Researcher: The target is a MepB family protein from Lactococcus: MNDLGLSPSSPTKDTYNSEYEGFCFQVKGLSFRSRRAKKTPKKQGYFVAFWEKDVNNKNTPYNFETFPDRLVISILDGDLSGQFVIPKNVLREKQILKHNGAKGKMALRFYPSWETSLNKTAQAAQKWQCDHFIDTTDILQKEKLTQLYFSSSSINNKKP

The starting minibinder is: SMTRKEKIAKAIQALAILLHNNGDDYDFDDIDEILDAAGLNPDDFSDDEVRDLLAEARRILAQ

This is the structural model for those sequences.
Amino acid sequence: MNDLGLSPSSPTKDTYNSEYEGFCFQVKGLSFRSRRAKKTPKKQGYFVAFWEKDVNNKNTPYNFETFPDRLVISILDGDLSGQFVIPKNVLREKQILKHNGAKGKMALRFYPSWETSLNKTAQAAQKWQCDHFIDTTDILQKEKLTQLYFSSSSINNKKP
Amino acid sequence: SMTRKEKIAKAIQALAILLHNNGDDYDFDDIDEILDAAGLNPDDFSDDEVRDLLAEARRILAQ
């Protein structure tokens, strides 16, 4: 939604995965692909379908070279809300995007910081995912949200 | 208003995604989840149908 009060340019709806409210947009010279993840009743975390059709109408993972600059995953779960904003280089490092022998993933599961009592595999996923997460449940930290969307460097810490 | 043929085609594509992500490491909860994600009702498919659809999904992945 209008989390930053910005007007995206050239928004296009993804024709696949419509149940996840998928679309792409551009803001301030960066491109974004957006999804809303779903809570599922039998497993912790939030699920999103993450595939497109190739020329043969076959499901395929997204390719790194053609993927937008960042992935946005929105969570709305009752009173809880938040967003993951993940640079495509991180998606490549985690082998989520198809690139150089990595086959990519066609479905993803996200674990916001409010998920607890996770098994070891899910805890490892939560740890790296939450480096790119903002909890918007009670307090909108607009500076952190802007940093997640537009910072080209994850090294927002300390120079000297 | 999906026809049965369309439901079957969607189910095969969904199961191929599950197999791509998980290999052989999945259970019926995983199957129900991927079918639901594809806009299908898992209850529309018997266990025997799911077994047949998984075999077809494996053939598609091998292509």

Modeller: All structures and effects on binding here are computed rather than measured.

Researcher: How does the binder do with glutamine in place of its Asp30?

Modeller: It is predicted to bind far more weakly than the starting design. Asp30, in helix 2, forms a salt bridge with the target's Lys43, and the variant has no reliable placement on the target. Glutamine is polar but neutral, so the lost charge is a likely cause.

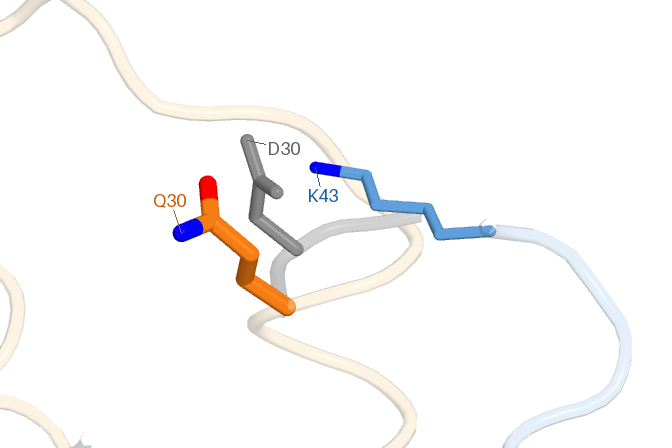
Glutamine in place of Asp30, overlaid on the earlier pose near target Lys43, with the old side chain gray, the new one orange and target residues blue. In every panel, a dashed line is a polar contact in that particular model; only those that persist from model to model count as bonds in the text.

Researcher: Does leucine in place of Ile34 strengthen or weaken the complex?

Modeller: Neither, to any clear degree, in the prediction. Both side chains rest against the target's Phe47 from helix 2, suggesting that either hydrophobic shape suits the ring. The binder's Asn21 gains a contact with target Lys105, but the starting design stays.

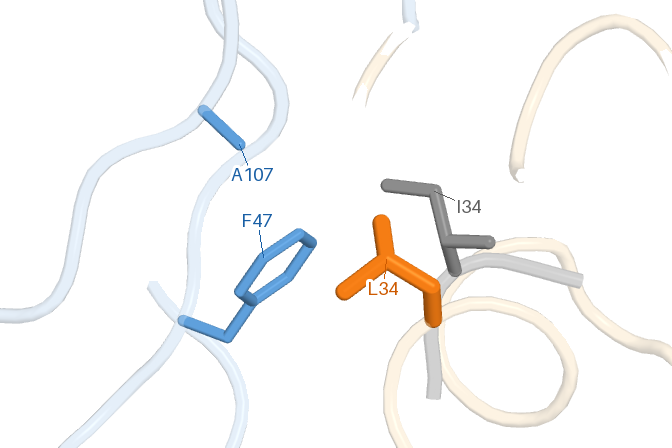
Leucine in place of Ile34, with target Phe47 and Ala107.

Researcher: Which way does binding move with asparagine in place of Ala16 and lysine in place of Asn21?

Modeller: Sharply downward, as modelled. In helix 1, Ala16 only grazes target Met106, while Asn21 hydrogen bonds to the backbone of target Met106 and Ala107. No dependable complex emerges. Lysine may be too long to reproduce those bonds, but neither replacement is tested alone.

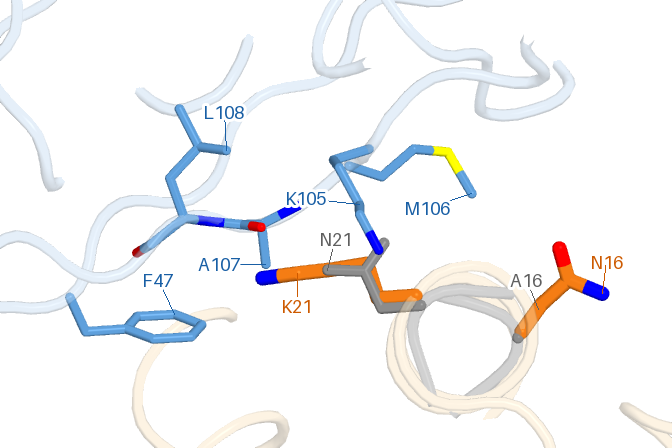
Asparagine in place of Ala16 and lysine in place of Asn21, overlaid on the earlier pose near target Met106 and Ala107.

Researcher: How does glutamate in place of Ala16 alter the interaction?

Modeller: The predicted interaction is enhanced, making this the best design so far. Glu16 still only brushes target Met106, and now also Lys58, whose positive charge may attract it. Elsewhere, binder Asn21 meets target Lys105, binder Asp27 pairs with target Lys43, and binder Glu33 hydrogen bonds to the backbone of target Lys42, so the benefit could be partly indirect.

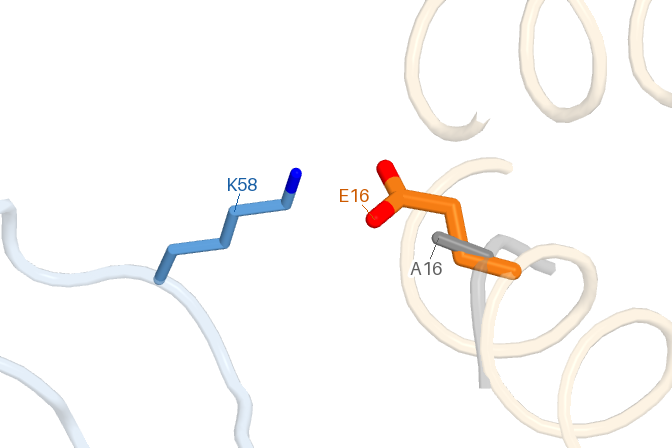
Glutamate in place of Ala16, with target Lys58.

Researcher: With Glu16 carried forward, how does alanine in place of Glu33 fare?

Modeller: It is expected to fare far worse. From helix 2, Glu33 lies along the target loop from Thr40 to Lys43, hydrogen bonds to Thr40 and the Lys42 backbone, and forms a salt bridge with target Arg109. A methyl group can make none of those polar bonds, which probably explains why the variant finds no settled position.

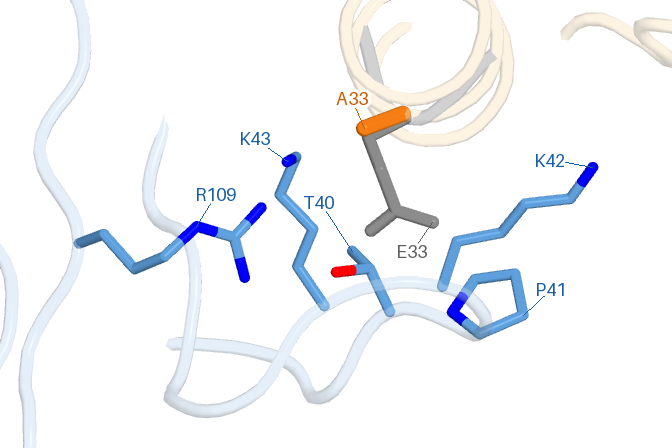
Alanine in place of Glu33, overlaid on the earlier pose near target Thr40, Lys42 and Arg109.

Researcher: How does the design bind with isoleucine in place of Asp27?

Modeller: Far more weakly than the best design so far, by prediction. This binder loop residue pairs with target Lys43, and with isoleucine the docking becomes uncertain. The cause may be reduced negative charge or a disturbed loop shape, rather than that salt bridge alone.

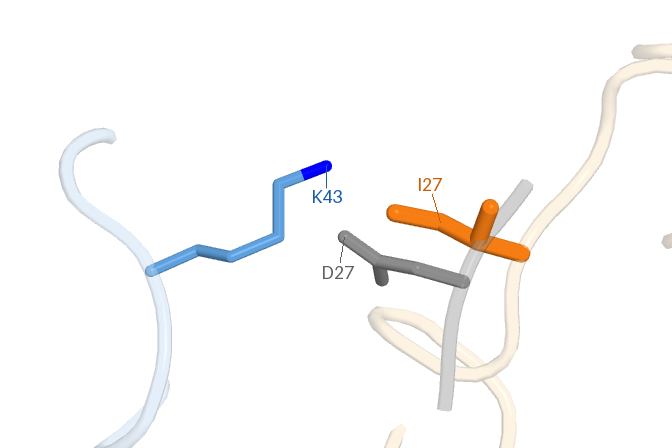
Isoleucine in place of Asp27, with target Lys43.

Researcher: Does glutamine in place of Glu33 strengthen or weaken the complex?

Modeller: It weakens the modelled complex. Glutamine still touches target Thr40 and Arg109, but without glutamate's hydrogen bonds or salt bridge. The bridges from binder Asp27 and Asp36 to target Lys43 and Lys38 also disappear. Since the size hardly changes, charge appears to matter here.

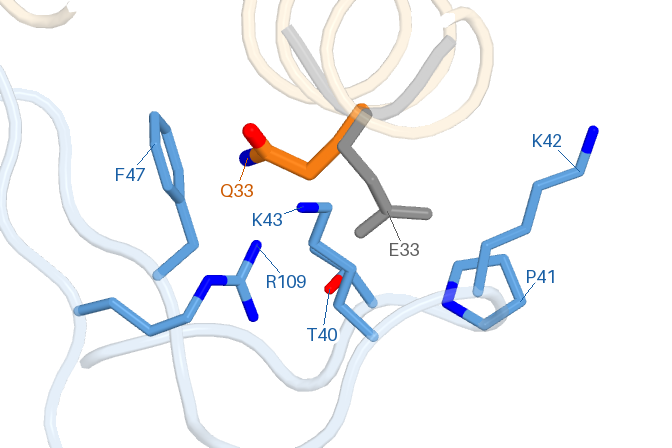
Glutamine in place of Glu33, with target Thr40 and Arg109.

Researcher: In what direction would tyrosine in place of Ala37 move binding?

Modeller: Steeply downward, according to the prediction. Ala37, in helix 2, sits against target Phe47, and the variant yields no trustworthy arrangement. A phenol ring probably needs more room than this close approach allows.

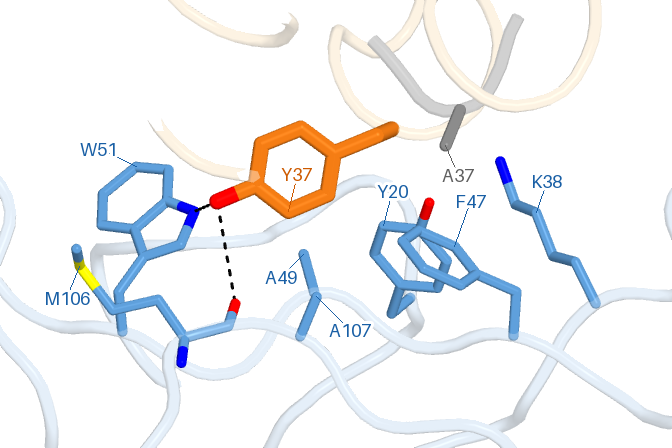
Tyrosine in place of Ala37, with target Tyr20, Lys38 and Phe47.

Researcher: What does arginine in place of Glu33 do to the interaction?

Modeller: The computed interaction is greatly diminished, with no clear binding geometry. A positive side chain replaces the partner of target Arg109, close to target Lys42 and Lys43, so repulsion is plausible.

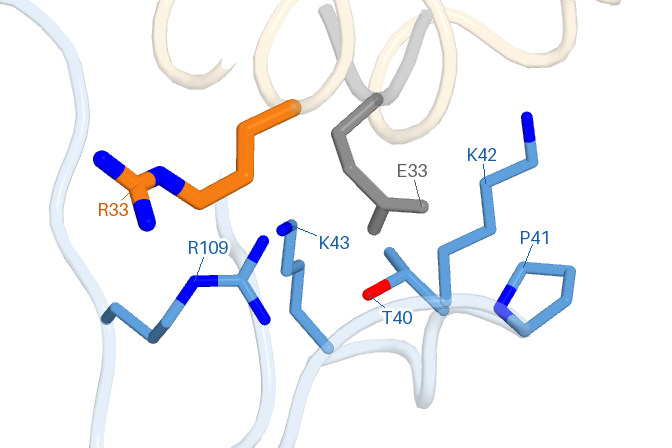
Arginine in place of Glu33, with target Lys42, Lys43 and Arg109.

Researcher: How does aspartate in place of His20 fare?

Modeller: Far worse, as predicted. His20, in helix 1, nestles against target Pro61, Lys103 and Met106. Its backbone hydrogen bonds to Lys103, and its side chain to the backbone of target Gly104. The variant cannot be placed with confidence, perhaps because a short, charged group covers this patch poorly and is costly to remove from water.

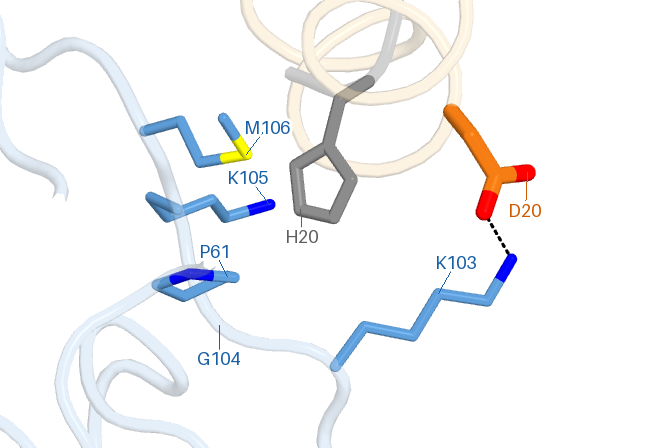
Aspartate in place of His20, with target Pro61, Lys103, Gly104 and Met106.

Researcher: How does the design bind with lysine in place of both Glu16 and His20?

Modeller: It is predicted to bind much more weakly. Glu16 lies near target Lys58 and His20 against target Lys103, so the new lysines could meet like charges, and the histidine ring is lost too. No convincing complex forms, and this step cannot separate the two effects.

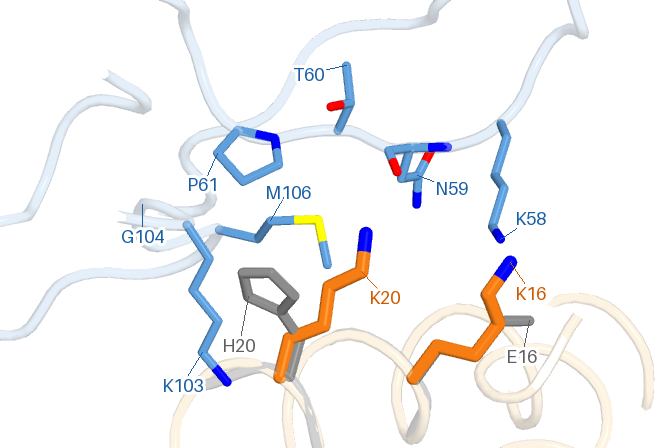
Lysine in place of Glu16 and His20, overlaid on the earlier pose near target Lys58, Pro61 and Lys103.

Researcher: Is the complex stronger or weaker with aspartate in place of Asn41?

Modeller: Its predicted strength is about the same, so Asn41 stays. Neither residue keeps a lasting hold on the target from this binder loop. Binder Asp27 and Asp36 lose their bridges to target Lys43 and Lys38, which suggests those pairings are dispensable.

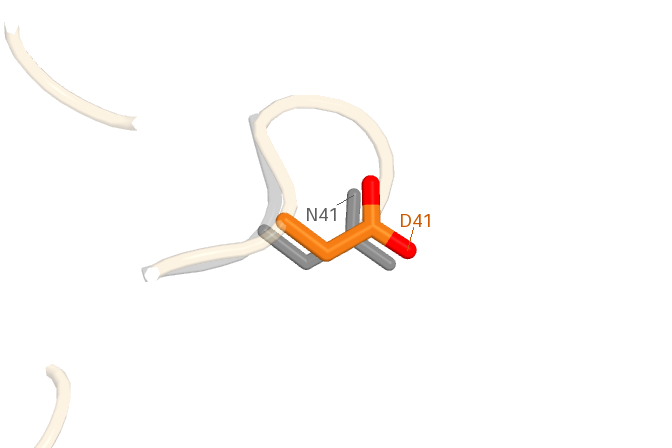
Aspartate in place of Asn41, with no target residue near enough to draw.

Researcher: Which way does leucine in place of Asp29 move binding?

Modeller: Far downward, in the model. Asp29, in helix 2, lies against target Lys42, and the leucine variant has no well-defined placement. An acid probably suits this lysine-bearing loop better than a hydrocarbon does.

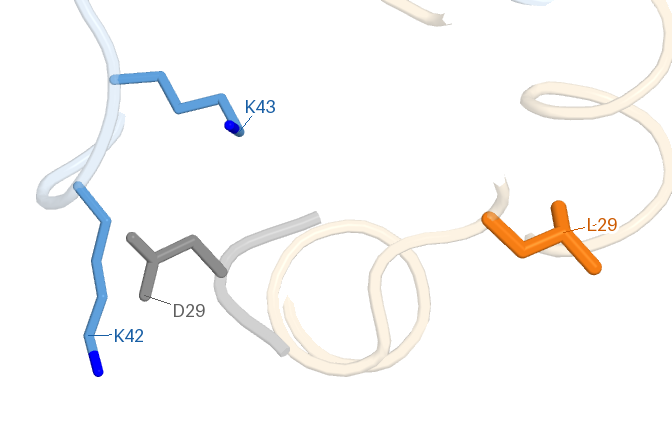
Leucine in place of Asp29, overlaid on the earlier pose near target Lys42 and Lys43.

Researcher: How does tryptophan in place of Ala37 alter the interaction?

Modeller: The predicted interaction is severely diminished. Alanine's fit against target Phe47 gives way to an uncertain complex. As with tyrosine, crowding is the likely reason.

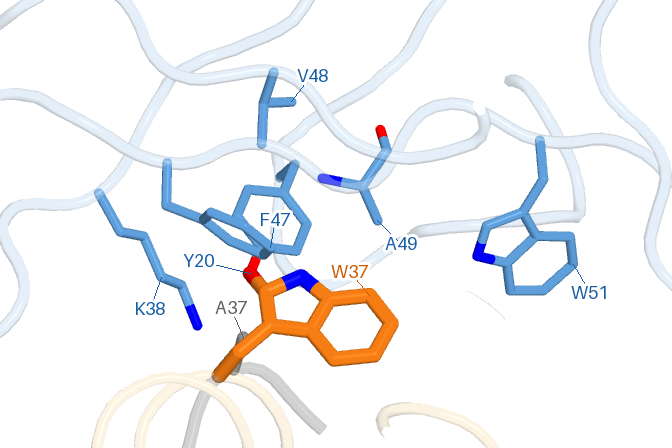
Tryptophan in place of Ala37, with target Tyr20, Phe47 and Trp51.

Researcher: How does asparagine in place of Asp32 fare?

Modeller: It is expected to fare worse. Asp32, in helix 2, forms a salt bridge with target Lys42, whereas asparagine makes no persistent contact. Binder Asp27 also loses its bridge to target Lys43. The amide is nearly the same size as the acid, again pointing to charge.

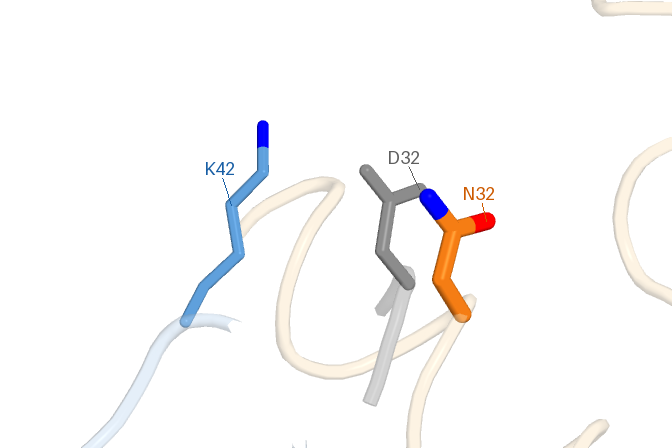
Asparagine in place of Asp32, with target Lys42.

Researcher: How does the design bind with tryptophan in place of Gln13 and tyrosine in place of Ile17?

Modeller: Far more weakly, as computed. In helix 1, Gln13 skims target Lys53 and Asn59, while Ile17 leans on target Trp51 and Met106. The variant has no credible docking. Two large rings may overfill this space, though either could be responsible.

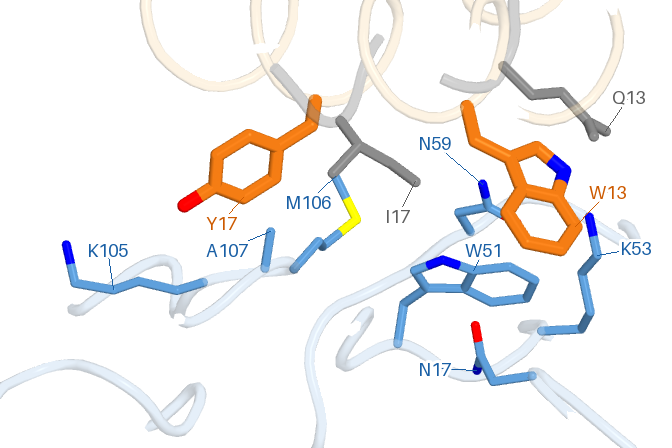
Tryptophan in place of Gln13 and tyrosine in place of Ile17, with target Trp51, Lys53, Asn59 and Met106.

Researcher: Does lysine in place of Glu33 strengthen or weaken the complex?

Modeller: It greatly weakens the predicted complex, leaving its geometry unresolved. Like arginine, lysine reverses the charge facing target Arg109, and it cannot accept the hydrogen bonds that glutamate takes from the target loop.

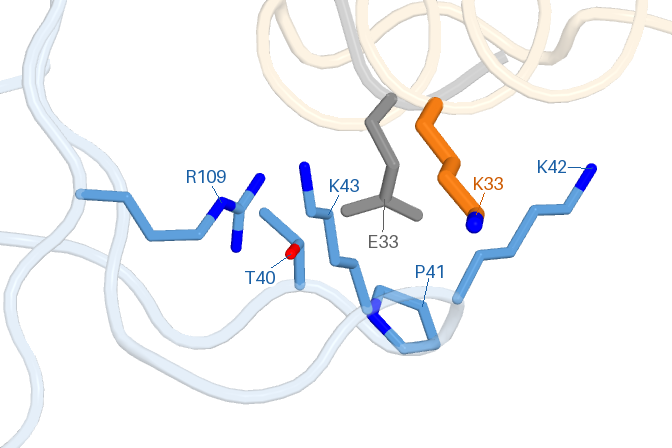
Lysine in place of Glu33, with target Thr40, Lys42 and Arg109.

Researcher: In what direction would glycine in place of Ile17 move binding?

Modeller: Upward, by prediction, and this becomes the best design so far. Glycine gives up target Trp51 and scarcely reaches Met106. However, binder Glu16 gains a hydrogen bond to target Asn59, binder His20 meets target Lys105, and the backbone of binder Ile60 bonds to target Lys58. Binder Asp27 and Asp36 lose their salt bridges. Removing bulk may let helix 1 settle more favorably, although glycine usually destabilizes helices.

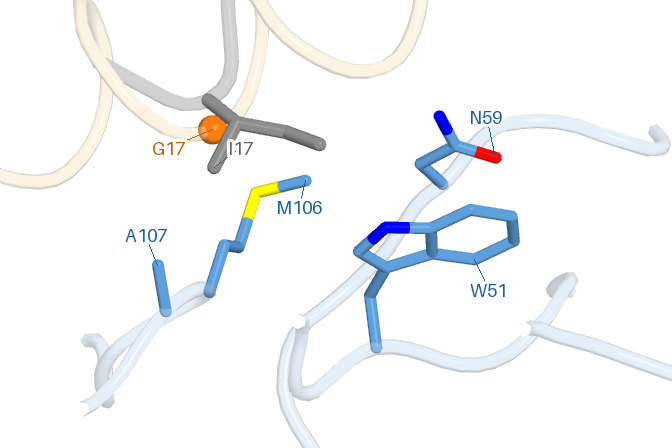
Glycine in place of Ile17, with target Trp51, Asn59 and Met106.

Researcher: With Gly17 kept, how do phenylalanine in place of His20 and aspartate in place of Glu33 fare together?

Modeller: They are predicted to fare far better, and both are kept. Phe20 retains the contacts with target Pro61, Lys103 and Met106, but loses Lys105 and the bond to Gly104. Asp33 preserves the hydrogen bonds to target Thr40 and the Lys42 and Lys43 backbone, along with the Arg109 salt bridge. Binder Asp27 regains its bridge to target Lys43, which binder Asp29 now touches too. A more hydrophobic ring may suit its patch, or a shorter acid may draw the loop closer, but this step isolates neither.

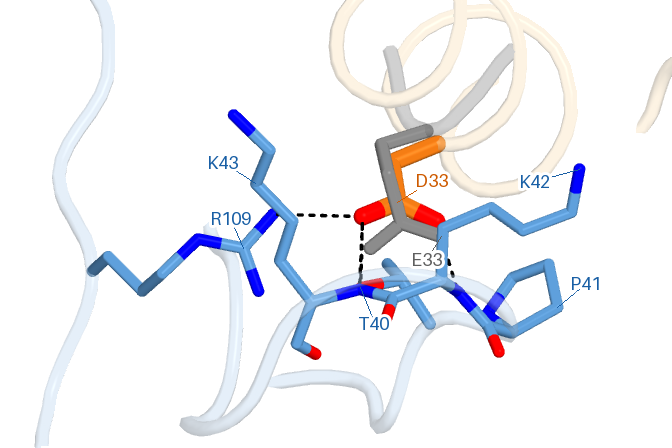
Aspartate in place of Glu33, with target Thr40, Lys42, Lys43 and Arg109.

Researcher: Which design is best overall?

Modeller: The one carrying Glu16, Gly17, Phe20 and Asp33. Its interface is modelled with confidence, and its predicted binding is far better than at the start: SMTRKEKIAKAIQALEGLLFNNGDDYDFDDIDDILDAAGLNPDDFSDDEVRDLLAEARRILAQ

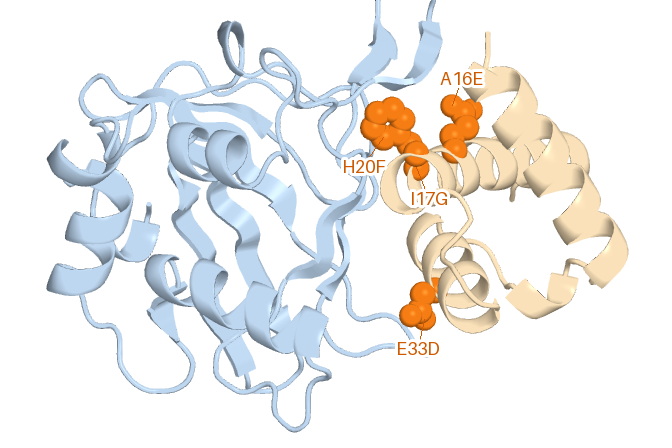
The final complex, with the target pale blue, the binder pale orange and side chains that differ from the start as orange spheres.

Researcher: What does this target want from a binder?

Modeller: The predictions favor acids facing the target's Lys42, Lys43 and Arg109: a carboxylate at binder position 33, supported by aspartates at 27, 29, 30 and 32. Against target Phe47, they favor isoleucine or leucine at binder position 34 and a small alanine at 37.

On the binder's helix 1, they favor glutamate at 16, minimal bulk at 17 and a ring at 20 against target Pro61 and Met106, with binder Asn21 retained to hydrogen bond to the target backbone. They argue against neutralizing the acidic cluster, adding positive charge near the target's basic residues, putting aspartate at 20 or placing large aromatics at 37.